User: The target is a PTS EIIA type-4 domain-containing protein from Erysipelotrichales.

Target sequence: MRRLVIASHERMAEGVKNTLDFITNSSFSVYAVNAYTTQIPLENQLQSVFEEFETEDEIVILTDMLTGSVNQACIPYRNDHVFLMTGFNIPAALEILLYPQDKKLSEKELLRIVETARAQLQLVVSTEELEDE

Starting nanobody, numbered sequentially rather than by an antibody scheme: QVQLVESGGGLVQAGDSLRLSCAASGLTLSNYPVGWFRQAPGREREFVASILPGLSGSYGTDSVKGRFAISRDNAKNTMYLQMNSLKPEDTAVYYCAATRRLSDGRVATYWGQGTQVTVSS

In silico complex, binder last:
Amino acid sequence: MRRLVIASHERMAEGVKNTLDFITNSSFSVYAVNAYTTQIPLENQLQSVFEEFETEDEIVILTDMLTGSVNQACIPYRNDHVFLMTGFNIPAALEILLYPQDKKLSEKELLRIVETARAQLQLVVSTEELEDE
Amino acid sequence: QVQLVESGGGLVQAGDSLRLSCAASGLTLSNYPVGWFRQAPGREREFVASILPGLSGSYGTDSVKGRFAISRDNAKNTMYLQMNSLKPEDTAVYYCAATRRLSDGRVATYWGQGTQVTVSS
């Protein structure tokens, strides 16, 4: 099963999880790790989340910042079915969740998702091309 | 039993329009992530467009942006893909899909059987 793990300094991860659950009517498996919000060490928070997963699960970890302790703590979890993406936006998270559940994720597809998601970070200027949403 | 049934595919000329339909039973489309995917011969299935329960608009891939529009008729429990300015590279089998998290925590994806769209020059 595909699992999305959002890890951040403070409660950003919880906010992103709540946003994705709202947008998708809680249709996907999304977890939040709110680092430095309790006395529980970050490494133990991550371990507790990963203990819920099956060995065949696909895991994508989204961290808030490339340079920081949260991302560093996630690096050791990477393997052939656990992927780490940093500096994400909502479009990146949605595209991972919407990627066909019966298809295996790969680094190639995740790099393509990164490229698409980066294109969604835009300054909104005077444009006649805005779509109805 | 959840069932999704596509219709509206066919053979058309480049520049033509088609509207695909996806009728659902056993699941209320407006409550779940729903969308269209396509698979061309020898290629992987790719995302086309979706409607998400928490958004009023649609989300779609750049390759069809401005040409394809997804919509939903809640009274008929039916989703549509309006395809305009069709090109030969849009030739594919088009699938509708819906995703639901089950009470046991599993994420289930339901697929239609697919409908063939062939665009000739």
């Amino acid at each position: 099963m595909r699992r999305l793990v959002i890890a951040s300094h403070e409660r950003m991860a919880e906010g992103v999880k709540n946003t994705l659950d709202f947008i998708t009517n809680s249709s996907f498996s999304v977890y939040a790790v709110n680092a430095y919000t309790t006395q529980i060490p970050l490494e133990n928070q991550l371990q507790s989340v990963f203990e819920e997963f099956e060995t065949e699960d696909e895991i994508v970890i989204l961290t808030d910042m490339l340079t920081g302790s949260v991302n560093q703590a996630c690096i050791p979890y990477r393997n052939d079915h656990v992927f780490l993406m940093t500096g994400f936006n909502i479009p990146a998270a949605l595209e991972i969740l919407l990627y066909p559940q019966d298809k295996k994720l790969s680094e190639k597809e995740l790099l393509r998702i990164v490229e698409t998601a980066r294109a969604q970070l835009q300054l909104v200027v005077s444009t006649e091309e805005l779509e109805d949403e | 039993q959840v069932q999704l049934v596509e219709s509206g595919g066919g053979l058309v000329q480049a520049g033509d329009s088609l509207r695909l339909s996806c009728a659902a039973s056993g699941l209320t489309l407006s409550n779940y992530p729903v969308g269209w995917f396509r698979q061309a011969p020898g290629r992987e299935r790719e995302f086309v467009a979706s409607i998400l329960p928490g958004l009023s608009g649609s989300y779609g891939t750049d390759s069809v942006k401005g040409r394809f529009a997804i919509s939903r008729d809640n009274a008929k429990n039916t989703m549509y893909l309006q395809m305009n300015s069709l090109k030969p590279e849009d030739t594919a089998v088009y699938y509708c899909a819906a995703t639901r998290r089950l009470s046991d925590g599993r994420v289930a994806t339901y697929w239609g059987q697919g409908t063939q769209v062939t665009v000739s020059s």

Advisor: All structures and outcomes here are a model's predictions, plausible but untested by experiment.

User: Would a candidate with S56R and A108L bind more weakly than the starting nanobody, or more strongly?

Advisor: More strongly, most likely, so it becomes the working design. Binder position 56 in CDR2 has no lasting contact before or after, while L108 in CDR3 grazes target Q101, which alanine does not reach. Binder T109 gains a hydrogen bond to the backbone of target Q101, and binder W111 gains one to target D102. Binder R45 loses its salt bridge to that aspartate, and binder V107 leaves target M1. Leucine may help seat CDR3, but neither change is tested alone.

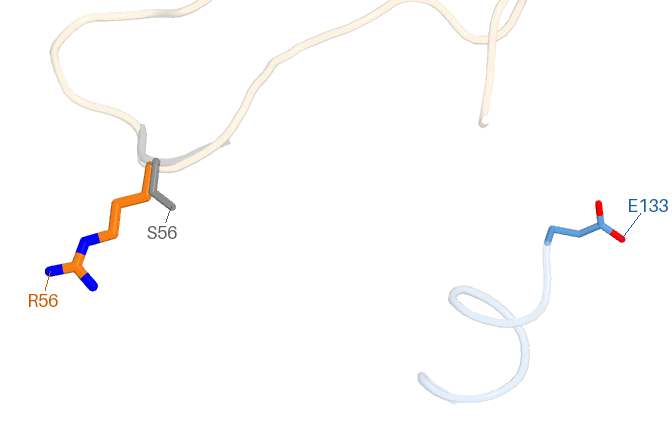
S56R is shown with target E133, the old side chain in gray, the new in orange and the target in blue. Here and below, any dashes link polar atoms that lie close in one sampled model; the text goes by what most predictions agree on, which may be fewer bonds.

User: Are R56E and D104S predicted to strengthen binding?

Advisor: No, this candidate appears to bind more weakly, and the working design stays. Neither position holds a steady contact in either version. Binder R101 and V107 gain packing against target F28 and M1 respectively, but binder R106 leaves that methionine and binder T109 loses its hydrogen bond to target Q101. Any effect seems indirect.

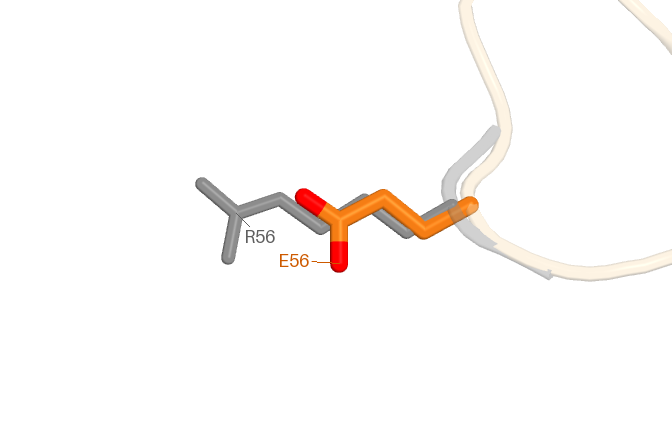
R56E is shown, with no target residue near enough to draw.

User: Would N31E with L108W be preferred over the working design?

Advisor: No, the working design is expected to bind far better. In it, N31 in CDR1 makes a backbone hydrogen bond to target N25, and binder L108 brushes target Q101. The candidate cannot be placed reliably, so its contacts are unknown. Tryptophan might crowd the target loop, or glutamate might disturb the CDR1 contact.

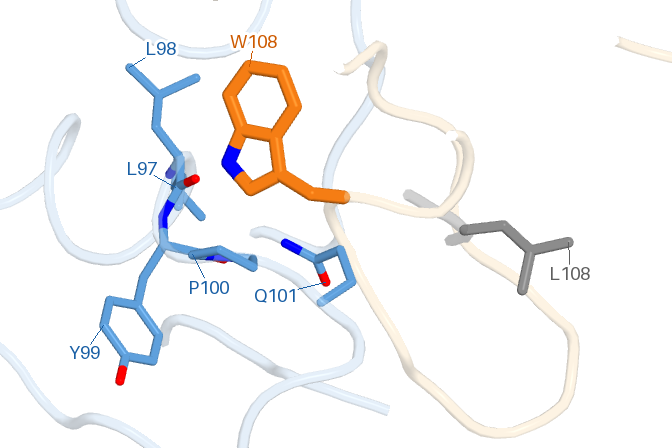
L108W is overlaid on the working design's pose beside target L97, L98, Y99, P100 and Q101.

User: Could Y32N and P33W weaken the interaction?

Advisor: Yes, they are predicted to weaken it greatly, and both are dropped. In CDR1, Y32 only skims target S27, whereas binder P33 nestles against target T24, S27 and F28. No dependable complex emerges for the candidate. A site that fits proline's small, rigid ring may not accept tryptophan.

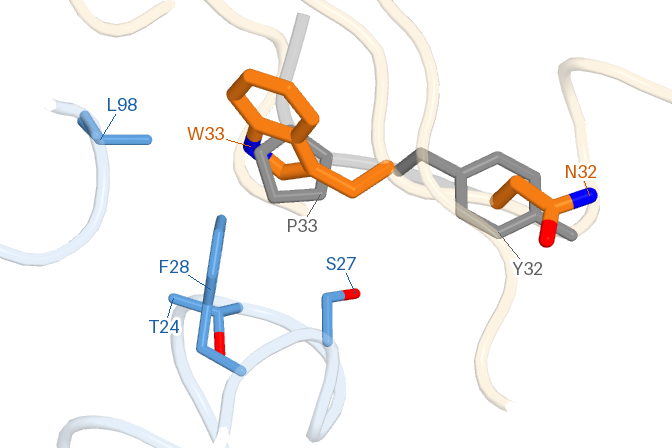
P33W and Y32N are shown with target T24, S27, F28 and L98.

User: Would Y59G and T99P make binding weaker or stronger?

Advisor: Much weaker, by prediction, so the working design stands. Its Y59 in CDR2 rests on target E95 and L98, and its T99 in CDR3 on target F28. The candidate's placement is uncertain. Glycine removes a packing side chain entirely, while proline restricts the backbone and could distort the base of CDR3.

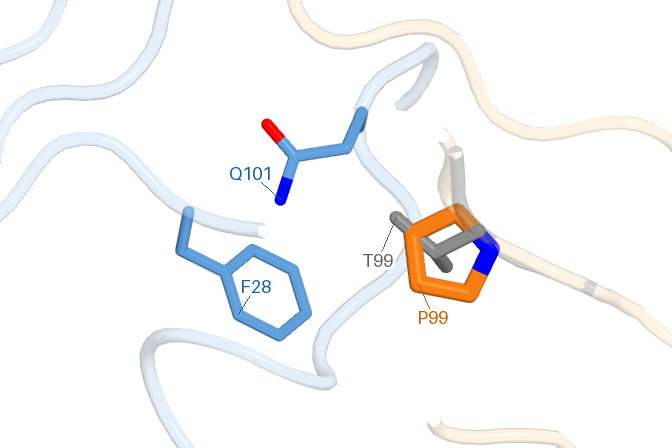
T99P is shown with target F28 and Q101.

User: Is a candidate with L52M and L55I predicted to bind more strongly?

Advisor: No, it appears weaker and is set aside. In CDR2, L52 touches target I23, L94 and L98, and methionine loses the L94 contact. Binder I55 keeps leucine's contact with target I23 and adds F22. Binder Y59 trades target L98 for P91, binder F47 picks up that leucine, and binder E44 nears the similarly charged target E109. Poorer hydrophobic fit or charge repulsion may outweigh the gains.

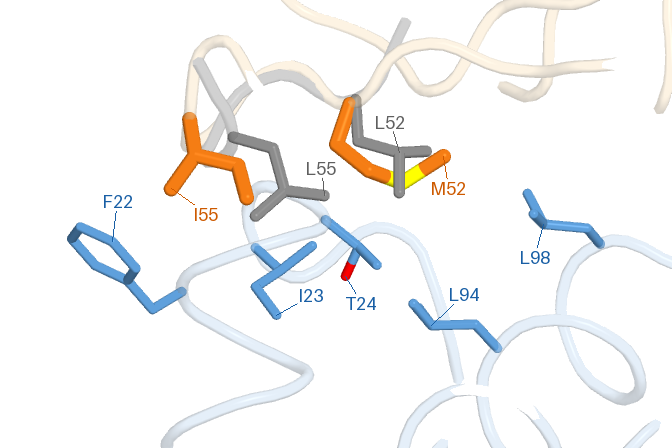
L52M and L55I are shown with target F22, I23, T24, L94 and L98.

User: Would Y32F with G54P be the better choice for engaging the target?

Advisor: No, predicted binding strongly favors the working design. There, binder Y32 lightly touches target S27, and G54 in CDR2 forms a backbone-to-backbone hydrogen bond with target I23. The candidate finds no convincing position. Phenylalanine removes only a hydroxyl, whereas proline lacks a backbone NH and constrains the loop, which could disrupt that bond.

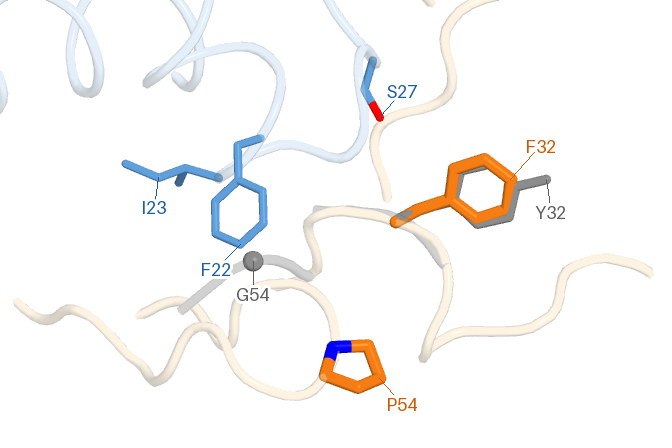
G54P and Y32F are overlaid on the working design's pose with target F22, I23 and S27.

User: Could P33V and R106G loosen the interaction?

Advisor: Yes, a large loss is expected, so neither is kept. Binder P33 sits against target T24, S27 and F28, and R106 in CDR3 against target M1. Their replacements cannot be located with confidence. Valine gives up proline's ring and glycine adds flexibility, so either loop might lose its shape.

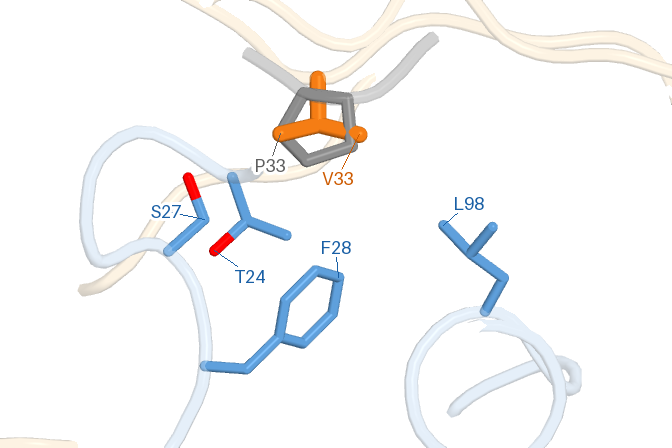
P33V is shown with target T24, S27, F28 and L98.

User: Would P33I with L52V bind more weakly than the working design, or more strongly?

Advisor: Far more weakly, the model suggests, and the candidate is discarded. Binder P33 and L52 cover adjoining target patches, T24, S27 and F28 for the first and I23, L94 and L98 for the second. The new contacts are unresolved. Both replacements are hydrophobic but branch close to the backbone, suggesting that shape matters as well as greasiness.

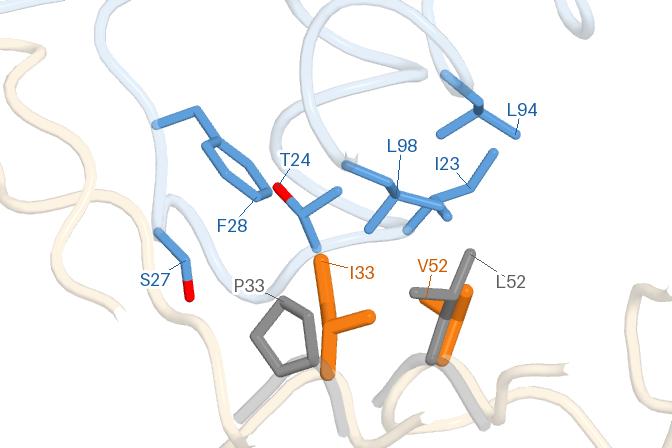
P33I and L52V are overlaid on the working design's pose with target I23, T24, S27, F28, L94 and L98.

User: Are Y32N and T99V predicted to tighten binding?

Advisor: Yes, this candidate appears to bind more strongly and becomes the working design. Binder N32 gives up tyrosine's faint contact with target S27, and binder Y59 leaves target L98. Binder V99 lies against target F28, as threonine does. Swapping a hydroxyl for a methyl plausibly suits that aromatic ring, though the changes are not separated. Since Y32N is tolerated here, P33W looks the likelier cause of their earlier joint loss.

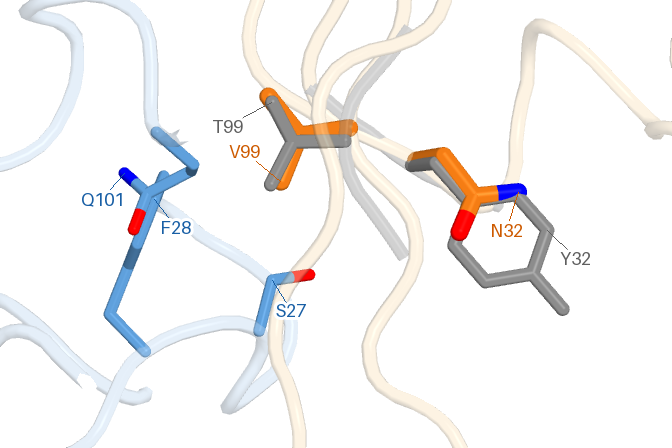
T99V and Y32N are shown with target S27, F28 and Q101.

User: Would a candidate carrying L52I, Y59S, R101K and R106Y be preferred?

Advisor: No, the working design is predicted to bind far better. Its L52 meets target I23, L94 and L98, its Y59 now meets target P91 and E95, and its R106 meets target M1. Its R101 in CDR3 lies along target S27 and hydrogen-bonds to the backbone of target S26 and F28. Lysine may not reproduce arginine's multiple bonds, but with four changes and no trustworthy complex, the cause stays open.

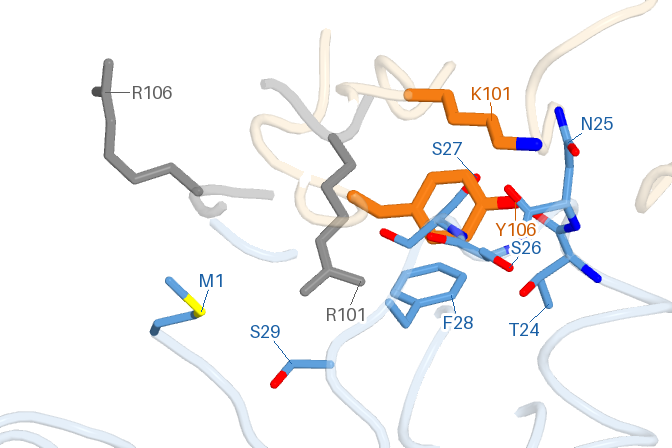
R101K and R106Y are overlaid on the working design's pose with target M1 and T24 through S29.

User: Could L52Y and R101W weaken binding?

Advisor: Yes, severely in the prediction, so the working design remains. The candidate has no reliable bound arrangement. Tyrosine may be too bulky for leucine's place among target I23, L94 and L98, and tryptophan probably cannot match arginine's bonds to the backbone of target S26 and F28.

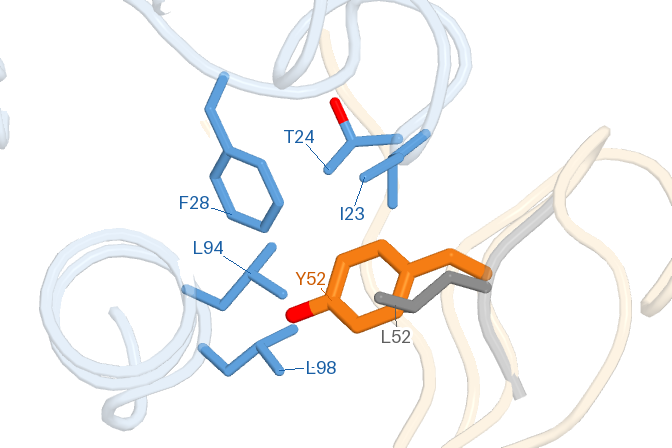
L52Y is overlaid on the working design's pose with target I23, T24, F28, L94 and L98.

User: Would P33S, L55T, Y59F and R106K together bind more weakly or more strongly?

Advisor: Much more weakly, as modelled, and none carries forward. In order, the original residues contact the target at T24, S27 and F28; faintly at I23; at P91 and E95; and at M1. What replaces those contacts is unclear. The phenylalanine and lysine swaps are conservative, so losing proline or adding polar groups beside hydrophobic surface seems more suspect.

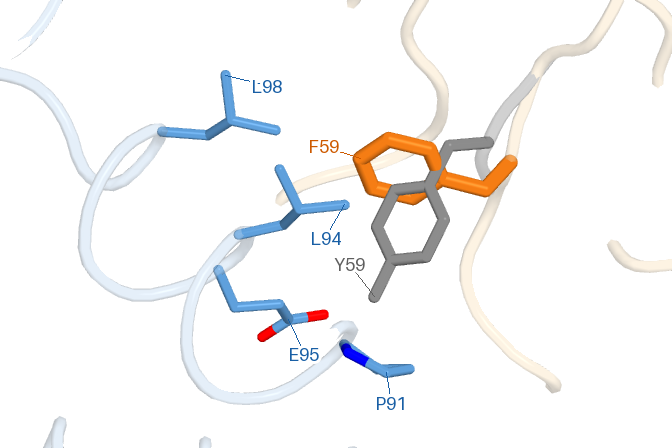
Y59F is overlaid on the working design's pose with target P91, L94, E95 and L98.

User: Is P33T with V107T predicted to bind more strongly?

Advisor: No, it appears far weaker and is not adopted. Binder P33 and V107, the latter in CDR3, both touch target F28, and the valine also reaches target Q101. The candidate cannot be positioned confidently, but both threonines could bring hydroxyls near that aromatic ring. Every candidate replacing binder P33 so far fares badly, though always alongside other changes.

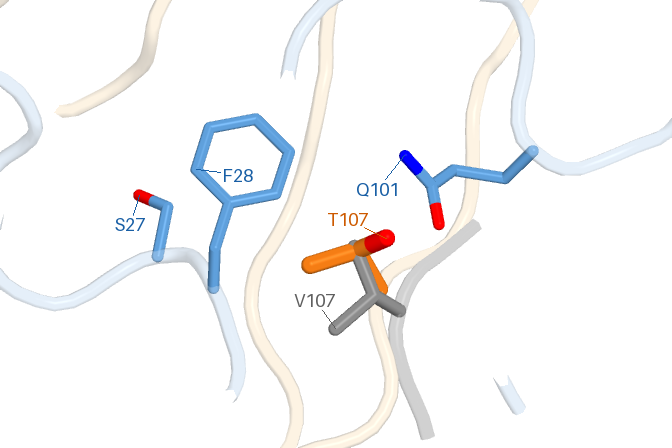
V107T is overlaid on the working design's pose with target S27, F28 and Q101.

User: Would L29F, G54F, R56E and Y59L be preferred over the working design?

Advisor: Yes, this candidate is expected to bind better, and all four are kept. Binder F54 retains glycine's backbone hydrogen bond to target I23 and adds packing against target F22, I23 and N25. Binder L59 exchanges tyrosine's contacts with target P91 and E95 for light ones with L94 and L98. Binder positions 29, in CDR1, and 56 have no stable contact before or after. The added aromatic packing is a plausible cause, though not isolated. R56E also occurs in a weaker candidate, so its own effect is unclear.

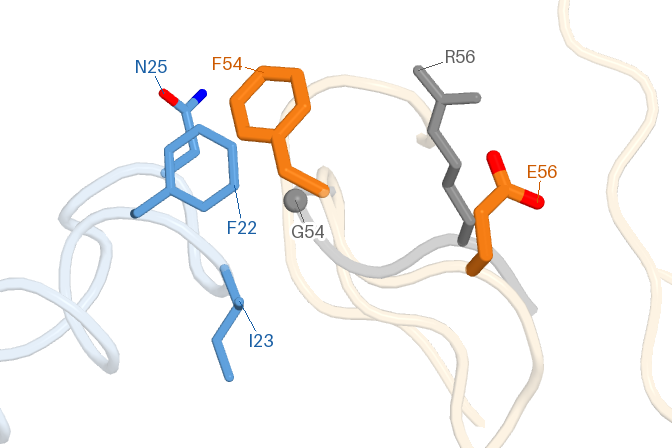
G54F and R56E are shown with target F22, I23 and N25.

User: Which design is best overall, and what does this target want?

Advisor: The best carries L29F, Y32N, G54F, S56E, Y59L, T99V and A108L, and is predicted to bind far better than the start, with a confidently modelled interface.

Its sequence is: QVQLVESGGGLVQAGDSLRLSCAASGLTFSNNPVGWFRQAPGREREFVASILPFLEGSLGTDSVKGRFAISRDNAKNTMYLQMNSLKPEDTAVYYCAAVRRLSDGRVLTYWGQGTQVTVSS

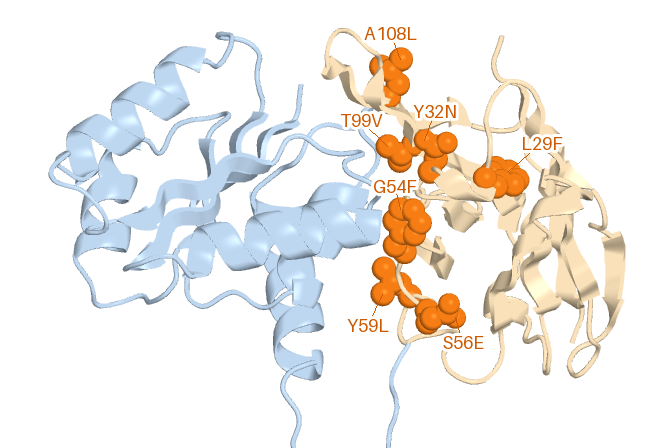
The final complex shows the target in pale blue, the binder in pale orange and the changed side chains as orange spheres.

The predictions favor closely fitted nonpolar side chains at two neighboring sites. Around target F28, these are binder P33, V99 and V107. On the helical patch of target F22, I23, L94 and L98, they are binder L52 and L55, with an aromatic F54 that preserves its backbone bond.

They also favor keeping the surrounding hydrogen bonds, from binder N31, R101, T109 and W111 to target N25, F28, Q101 and D102 respectively, with the binder's framework F37 and W111 against target P100.

Because changes always come in groups, the cautions are inferences: avoid replacing binder P33, L52 or R101, putting proline at binder positions 54 or 99, or placing small polar side chains against the ring of target F28.